# Reshaping a minibinder against a PRELI/MSF1 domain protein

## The starting design

The target was a PRELI/MSF1 domain-containing protein from the fungal family Mycosphaerellaceae, and the binder was a 67-residue miniprotein with three helices and a C-terminal tail. All structures and effects on binding described here came from computational prediction, not laboratory experiments.

Target sequence: MKFFSSEHQFDYSWEEVSTNNWRKYSQWNDQAEHVLGVDTLSRSIHPETGILRTERLITCHQTAPQWVKRFLGAGDTSYVYEVSYVDPRAKKVTMCSQNMTFSELLSVQETCVYRPGKTQGKTTFEQHAKIIALCGGWQKIKNSIEEFSVERFKANAAKGREGFERVLAISREVFAEERKKRVMAA

Starting binder sequence: GDLKDKLEELVKFLSSDDGIDAMKILYKKIEEDGEDGETKKNAKQILKILFILVVNKDNGSFFSSFF

Co-folded model of the target and the binder:
């Protein structure tokens, strides 16, 4: 198995980041065009802690030649399972994701954590992944697959941060317009 | 053996435009090869993983939650 870890800072408050996390798969995100749908499987608030737990199924489009889909036994879609925790007391968002499609061959588990940054109006983002190739036989090839998968994850992580930065920028613009509208209506 | 060496080489070139064509050629060779059933199973698993990685190379993903 191989691991990836990174840290990033968003120049947005934790309140902005936590609120806009629900828009990360929306049309505001230009890096999420492959996402066909998001389904909330469950949502509950812990009565003592106030922690919001949400389970989601993310459906993604896969582009491949027809002979490839036949070889894999695969359709045009893939599925990702996501569990999230929003802790308003600790000001902490935790997102845990794993692939459901092809998980018997390649397992990718991701954990993302959002906390307030060191200075006001900032958010610290931590990202961790564990990648396991579930092939038998040749350990050297398995290790090479896992190393390649980590590099792919790193590249895709950068795209994901860019897409979420876009969501945050649009949200700030929308709130500015809404504030102006309310002032004018008064 | 020869099959192992071809699979190792393929992993190194996985990001190339020729990767899909190389995988198709190797798949046909695995079906024609006289290797034992366990070796064929392992080779097919590896090739399926390599193909999953190629199919998803162009997908943007939010925080890499997707293939």
């Amino acid at each position: 198995m191989k691991f990836f870890s990174s840290e990033h800072q968003f120049d947005y408050s934790w309140e902005e980041v936590s609120t806009n996390n629900w828009r990360k798969y929306s049309q505001w995100n230009d890096q999420a065009e492959h996402v066909l749908g998001v389904d909330t499987l469950s949502r509950s608030i812990h009565p003592e802690t106030g922690i919001l737990r949400t389970e989601r199924l993310i459906t993604c489009h896969q582009t491949a030649p027809q002979w490839v889909k036949r070889f894999l036994g695969a359709g045009d879609t893939s599925y990702v399972y996501e569990v999230s925790y929003v802790d308003p007391r600790a000001k902490k968002v935790t997102m845990c994701s794993q692939n459901m499609t092809f998980s018997e061959l390649l397992s990718v588990q991701e954990t993302c954590v959002y906390r307030p940054g060191k200075t006001q109006g900032k958010t610290t983002f931590e990202q961790h992944a564990k990648i396991i190739a579930l092939c038998g036989g040749w350990q050297k090839i398995k290790n090479s697959i896992e190393e390649f998968s980590v590099e792919r994850f790193k590249a895709n992580a950068a795209k994901g941060r860019e897409g979420f930065e876009r969501v945050l920028a649009i949200s700030r613009e929308v709130f500015a317009e809404e504030r102006k509208k309310r002032v004018m209506a008064a | 053996g020869d099959l192992k060496d071809k699979l190792e080489e393929l992993v190194k070139f996985l990001s190339s435009d020729d990767g899909i064509d190389a995988m198709k050629i190797l798949y046909k060779k695995i079906e024609e090869d006289g290797e034992d059933g366990e070796t064929k199973k392992n080779a097919k698993q590896i090739l399926k993983i390599l193909f999953i990685l190629v199919v998803n190379k162009d997908n943007g993903s939010f925080f890499s939650s997707f293939f």

The binder's first helix lay along the target's Trp138, Ile141, Ser144 and Phe148, and its second rested on Trp67 and Phe71. The third helix bridged these two patches and also met the target's Phe102 and Leu105. The tail reached the target's His34, Ser97, Phe153 and Asn156.

Each variant was built from, and compared with, the best design up to that point, called the parent.

## L14M, I20K and K48M

This variant was predicted to bind more weakly than the parent. In the binder's first helix, Leu14 had rested on the target's Phe148, whereas methionine only grazed Trp67. Lys20 and Met48 kept their predecessors' target partners. Losing the packing on Phe148 may have mattered, but the replacements were not tested separately. The parent was kept.

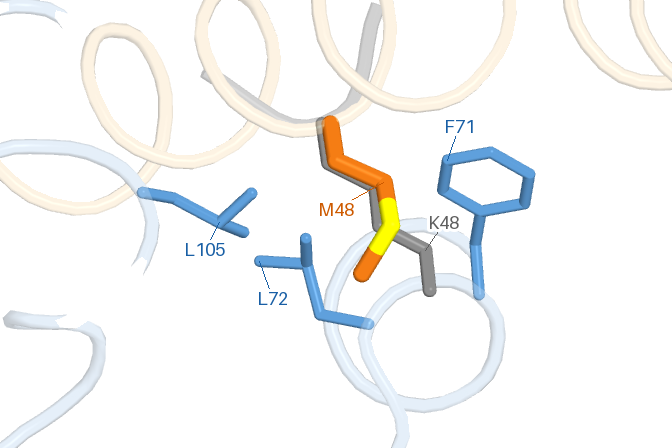
K48M beside the target's Phe71, Leu72 and Leu105, with the old side chain gray, the new one orange and target residues blue. Throughout, dashed lines are the polar contacts of just the one model drawn; the description keeps to bonds found in a majority of the models.

## Q45E and K57L

Predicted binding by this variant trailed the parent's by a wide margin, and it was dropped. The binder's Gln45 had touched the target's Leu105 and Cys135 and hydrogen-bonded to the Gly136 backbone, while Lys57 had brushed Arg152. The variant could not be placed reliably, so its contacts offered no explanation. A negative charge beside backbone carbonyls and nonpolar side chains was one possible liability.

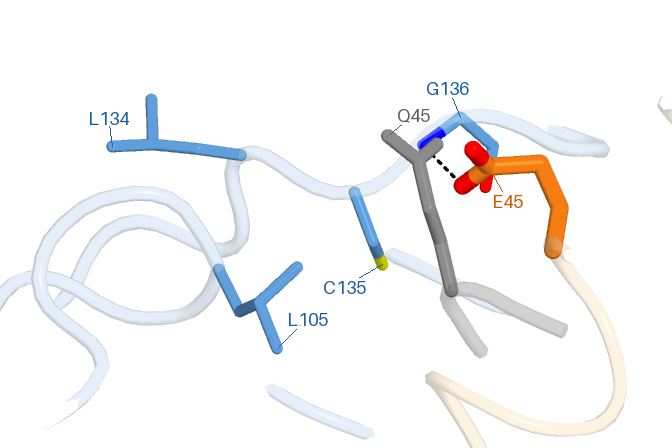
Q45E with the target's Leu105, Leu134, Cys135 and Gly136.

## S64K and F66H

With these tail replacements, binding was expected to be comparable. The binder's Ser64 had met the target's Phe153 and Asn156, but lysine only skimmed Tyr25. Position 66 traded a faint contact with Tyr25 for one with His34. The tail seemed to contribute little in this pose, and the parent stayed.

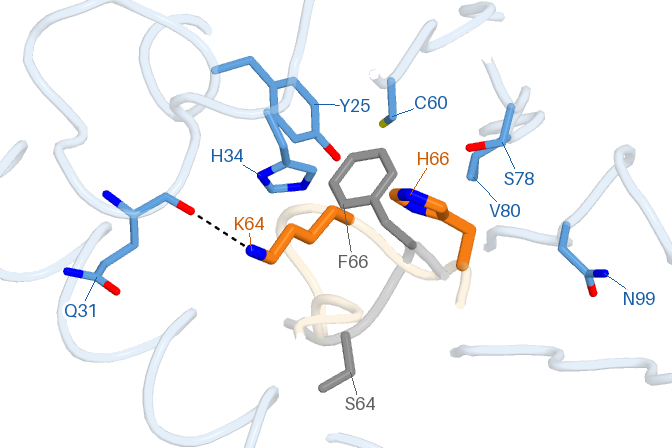
S64K and F66H near the target's Tyr25, Gln31 and His34.

## V55I, S65Y and F67K

Under these replacements, the modelled interface became neither stronger nor weaker. The binder's Ile55 kept the target's Ala64 and exchanged Gln62 for Phe102. Tyr65 lay against Glu110 in place of serine's hydrogen bond to Ser97. Phe67 had lacked a stable partner, while Lys67 bonded through its backbone to the target's Tyr25. The new contacts brought no net benefit and the replacements were not retained.

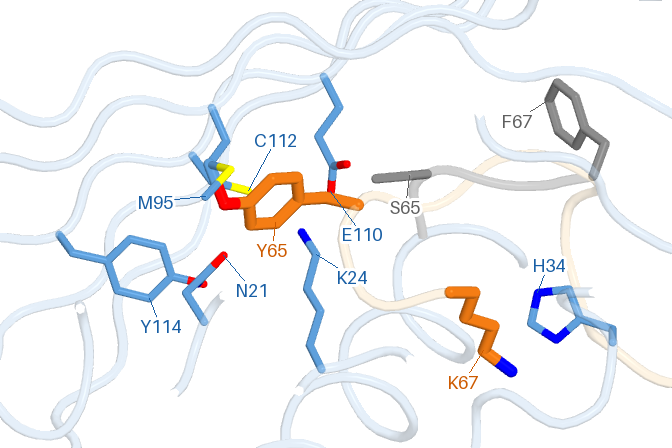
S65Y and F67K near the target's Lys24, Glu110 and Tyr114.

## I52M and L53S

In this binder, the pair reduced predicted binding and was discarded. Ile52, in the third helix, had fitted among the target's Leu72, Phe102 and Leu105, but methionine reached only Phe102. Ser53 still met Phe148 and Arg152, though with less nonpolar surface than leucine. The binder also shifted, losing some contact with the target's Trp67, Trp138 and Ile145. Poorer hydrophobic packing was a plausible cause.

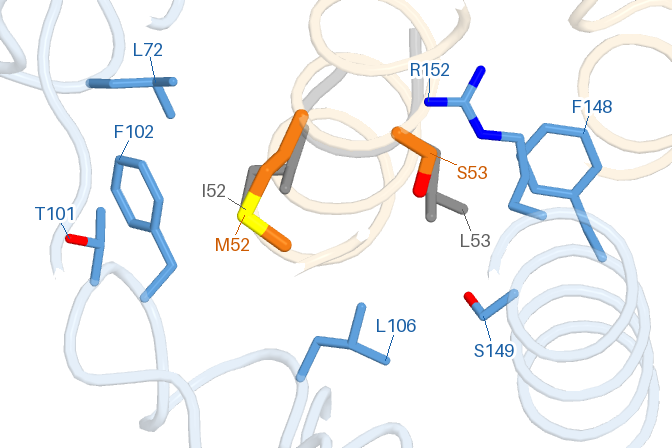
I52M and L53S with the target's Leu72, Phe102, Phe148 and Arg152.

## F62L and F63L

This variant's computed interaction kept about the strength of the parent's. Neither tail phenylalanine had been firmly engaged. The binder's Leu62 now met the target's Asn99, Thr101 and Phe102, and Leu63 met Val108 and Arg152. These added contacts gave no clear advantage, so both phenylalanines remained.

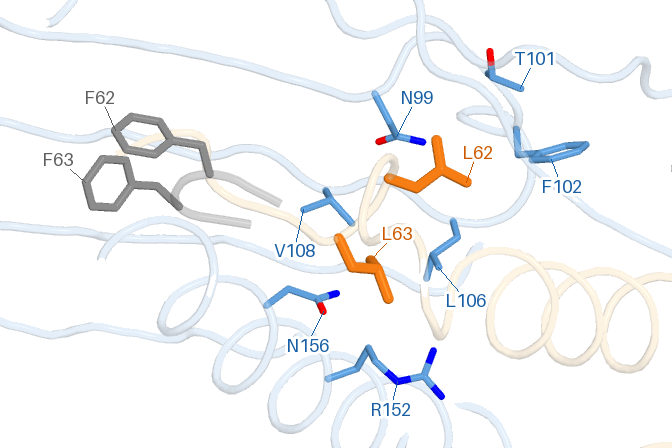
F62L and F63L near the target's Phe102, Val108 and Arg152, with the old binder overlaid on the new pose.

## Q45F and S65A

Variant and parent were predicted to bind about equally well. The binder's Phe45 gave up glutamine's hydrogen bond to the target's Gly136 but covered Leu105, Leu134 and Cys135. As the pose shifted, Ala65 left Ser97 for Val80 and Tyr25. Nonpolar contact may have offset the lost hydrogen bonds. The parent was unchanged.

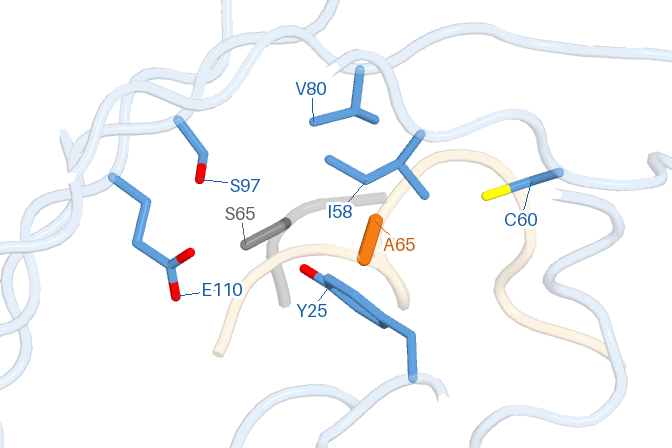
S65A with the target's Tyr25, Val80 and Ser97.

## K4E and F51A

Predicted binding by this variant surpassed the parent's. In the first helix, Glu4 kept lysine's contact with the target's Trp138 and added Ile141. In the third, Phe51 had pressed on the target's Val68 and Leu72, whereas alanine sat against Phe71 and Leu72. The binder's Ile46 also gained Ile145. Removing the bulky ring may have let the helix settle better, although the charge reversal could equally have helped. This variant became the parent.

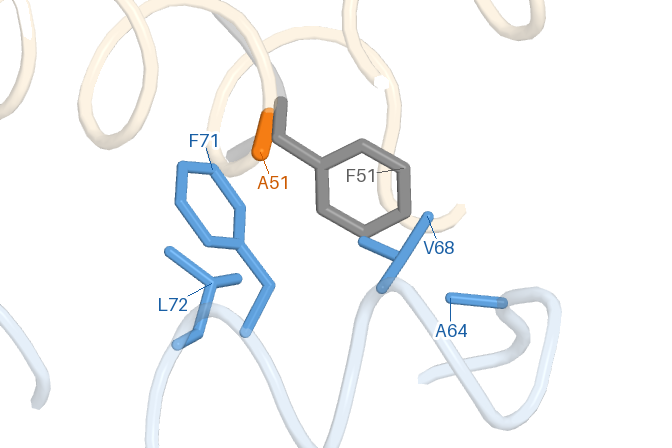
F51A with the target's Ala64, Val68, Phe71 and Leu72.

## V11I and I52V

With these replacements, the model made tighter binding likely. The binder's Val11 had touched the target's Ser144, while the larger isoleucine reached Ile141, a better hydrophobic match. Val52 kept isoleucine's partners, Leu72, Phe102 and Leu105, suggesting that a compact branched side chain sufficed there. The binder's Ser65 also gained a hydrogen bond to the target's Glu110. Both replacements were carried forward, with their individual contributions unresolved.

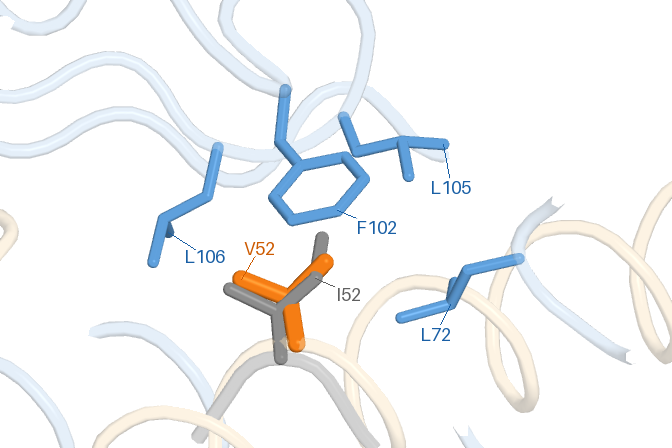
I52V among the target's Leu72, Phe102, Leu105 and Leu106.

## M23L, N56D and K57V

Under this set, the modelled interface became stronger. The binder's Leu23 rested on the target's Trp67, as methionine had. At the end of the third helix, Asn56 and Lys57 had only grazed the target's Arg152. Now Asp56 formed a salt bridge and a backbone hydrogen bond with it, while Val57 lay against both Arg152 and Phe148. Supplying a negative charge and removing a positive one plausibly suited the arginine.

The pose shifted, and this variant became the parent. In it, the tail's Phe62, Phe63 and Phe67 were well seated on the target.

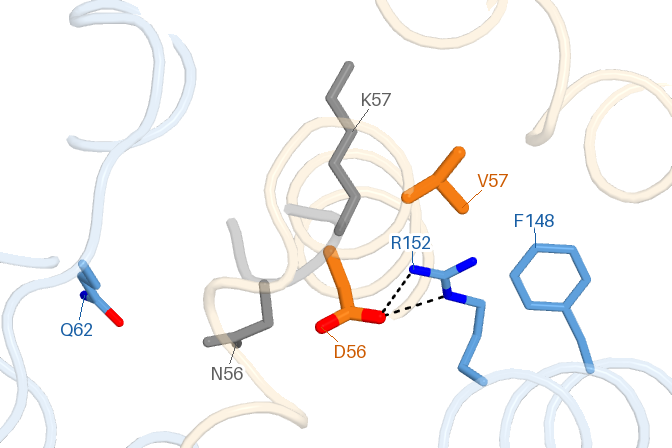
N56D and K57V with the target's Gln62, Phe148 and Arg152.

## N42Q and F67N

These replacements weakened predicted binding. The binder's Asn42 had touched the target's Gly136 and Gly137, but glutamine kept only Gly136. Phe67 had nestled among the target's Lys24, Cys112, Phe125, Gly160, Arg161 and Phe164. Asparagine retained only Phe125 and made a backbone hydrogen bond to Tyr114. Leaving this pocket underfilled probably mattered, whereas F67K had been tolerated before the ring was engaged. The parent stayed.

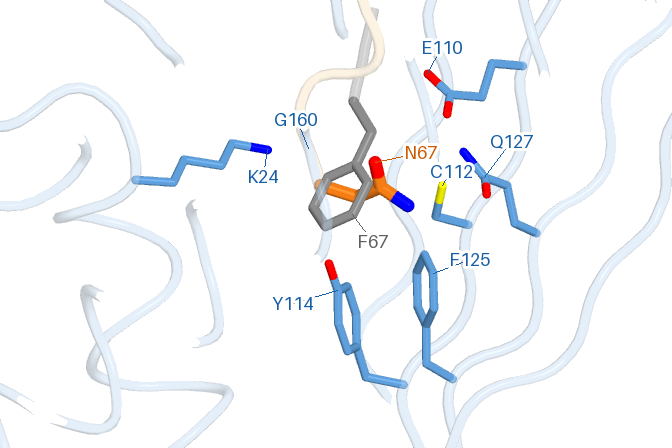
F67N near the target's Lys24, Cys112, Tyr114 and Phe125.

## A51V, F62Y and F63W

The computed interaction lost a great deal of strength against the parent's. The binder's Val51 regained the contact with the target's Val68 that phenylalanine had once made. Phe62 had met the target's Asn99, Phe102, Leu106 and Val108, but tyrosine kept only Phe102. Trp63 moved to Leu106 and Val108, abandoning phenylalanine's site at Ser149, Arg152, Phe153 and Asn156. All three side chains had grown, so crowding was a reasonable suspicion. None was retained.

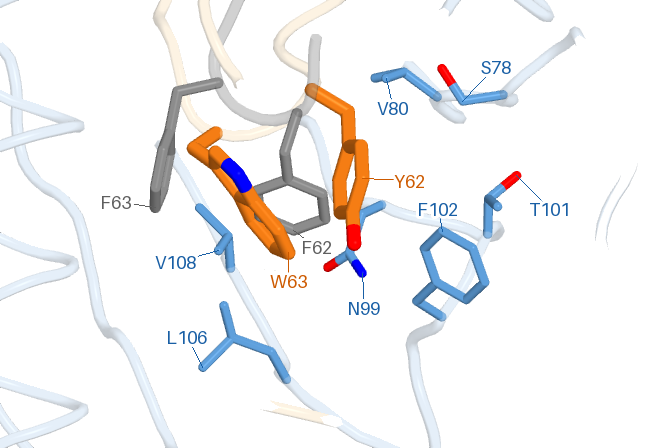
F62Y and F63W near the target's Asn99, Phe102, Leu106 and Val108.

## L7Y and E8R

Compared with the parent, this variant was predicted to bind far more weakly. The binder's Leu7 had spanned the target's Trp138 and Ile141, while tyrosine kept only Ile141. Arg8 lost glutamate's contact with Ile141 and may have been repelled by the target's nearby Lys140. The binder shifted and its Asp56 lost the salt bridge to Arg152, showing how first-helix changes could affect distant contacts. The variant was set aside.

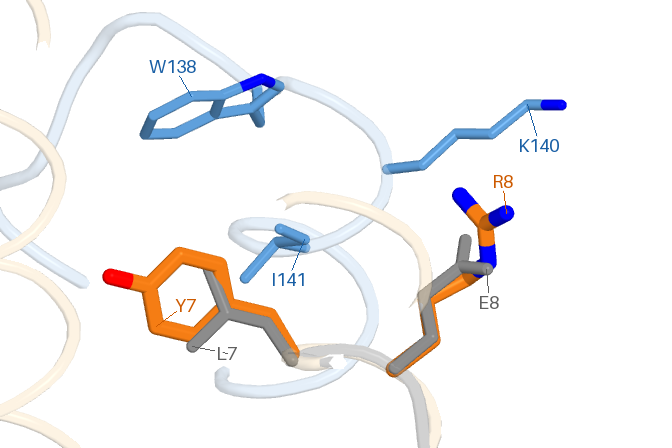
L7Y and E8R with the target's Trp138, Lys140 and Ile141.

## K48R and F63L

Modelled binding by this variant fell short of the parent's, and it was dropped. The binder's Arg48 kept the target's Phe71 and Leu105 but lost lysine's contact with Leu72. Leu63 kept Ser149, Arg152 and a backbone hydrogen bond to Asn156, but no longer reached Phe153. F63L had been tolerated alongside F62L when the tail was loosely engaged, but the ring now seemed to have a site to fill.

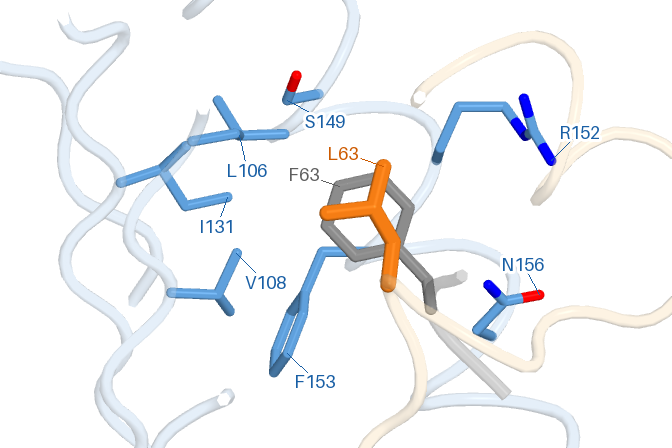
F63L near the target's Ser149, Arg152, Phe153 and Asn156.

## K44F and F63L

With this pairing, binding was expected to be poorer. The binder's Lys44 had no consistent partner, and phenylalanine there only brushed the target's Phe71. Leu63 touched Val108 and Ser149 but lost Arg152 and Phe153. The repeated decline pointed toward F63L, although it was never tested alone. The parent was kept.

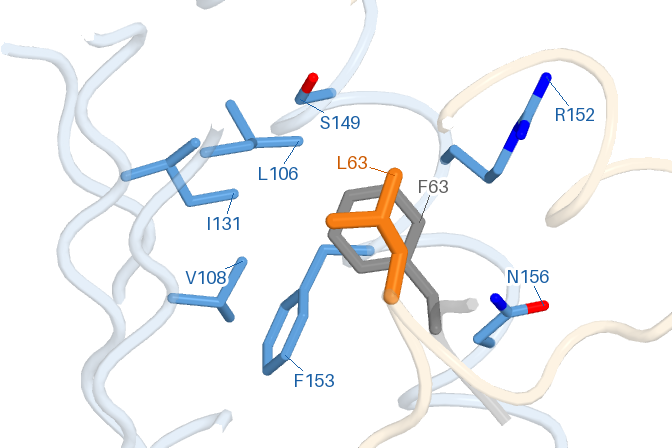
F63L with the target's Val108, Ser149, Arg152 and Phe153.

## L14V and F63W

In this binder, the two replacements lowered predicted affinity and were not retained. The binder's Val14 still met the target's Phe148, as leucine had. Trp63 kept Ser149 and Arg152 and added Leu106 and Val108, but lost Phe153 and the hydrogen bond to Asn156. The binder's Val57 also left Phe148. The larger ring apparently fitted this site less well than phenylalanine.

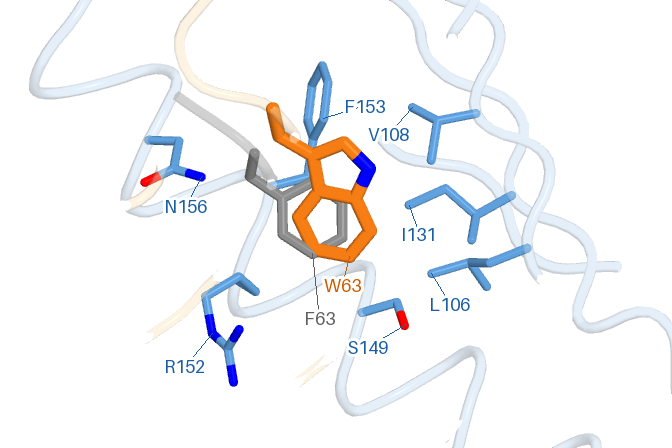
F63W near the target's Leu106, Val108, Phe153 and Asn156.

## The final design

The best design carried K4E, V11I, M23L, F51A, I52V, N56D and K57V. It was predicted to bind far better than the starting design, with a confidently modelled interface.

Final binder sequence: GDLEDKLEELIKFLSSDDGIDALKILYKKIEEDGEDGETKKNAKQILKILAVLVVDVDNGSFFSSFF

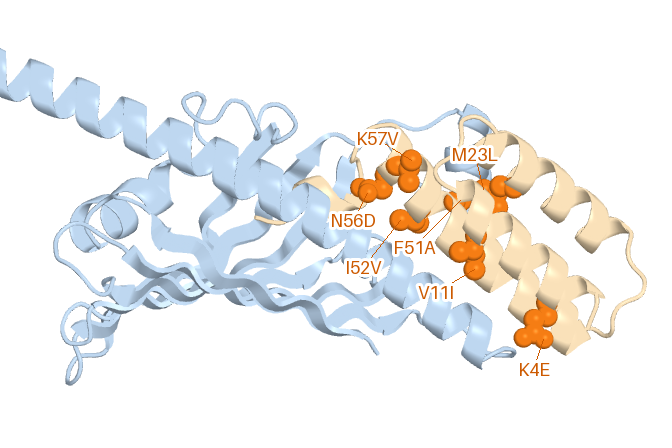
The final complex, with the target pale blue, the binder pale orange and side chains that differ from the start as orange spheres.

## What the predictions favor for this target

The predictions favored broad hydrophobic coverage with carefully sized side chains. Aliphatic residues at binder positions 7, 11, 14, 46, 49, 50 and 53 covered the target's Trp138, Ile141, Ile145 and Phe148. The binder's Ile20, Leu23, Tyr27 and Leu47 covered Trp67 and Phe71. Near the target's Leu72, a small residue at binder position 51 and a compact branched one at 52 fared best.

Beside the target's Arg152, the favored combination was an acidic residue at binder position 56 and a small hydrophobic one at 57. Once the tail was seated, phenylalanine was preferred at positions 62, 63 and 67, even though the tail had tolerated changes earlier.

Changes to approach cautiously included tyrosine at binder position 7 with arginine at 8, glutamate at 45 with leucine at 57, methionine at 52 with serine at 53, and resizing the seated tail rings. Because replacements always came in groups, these preferences remain inferences from predicted structures.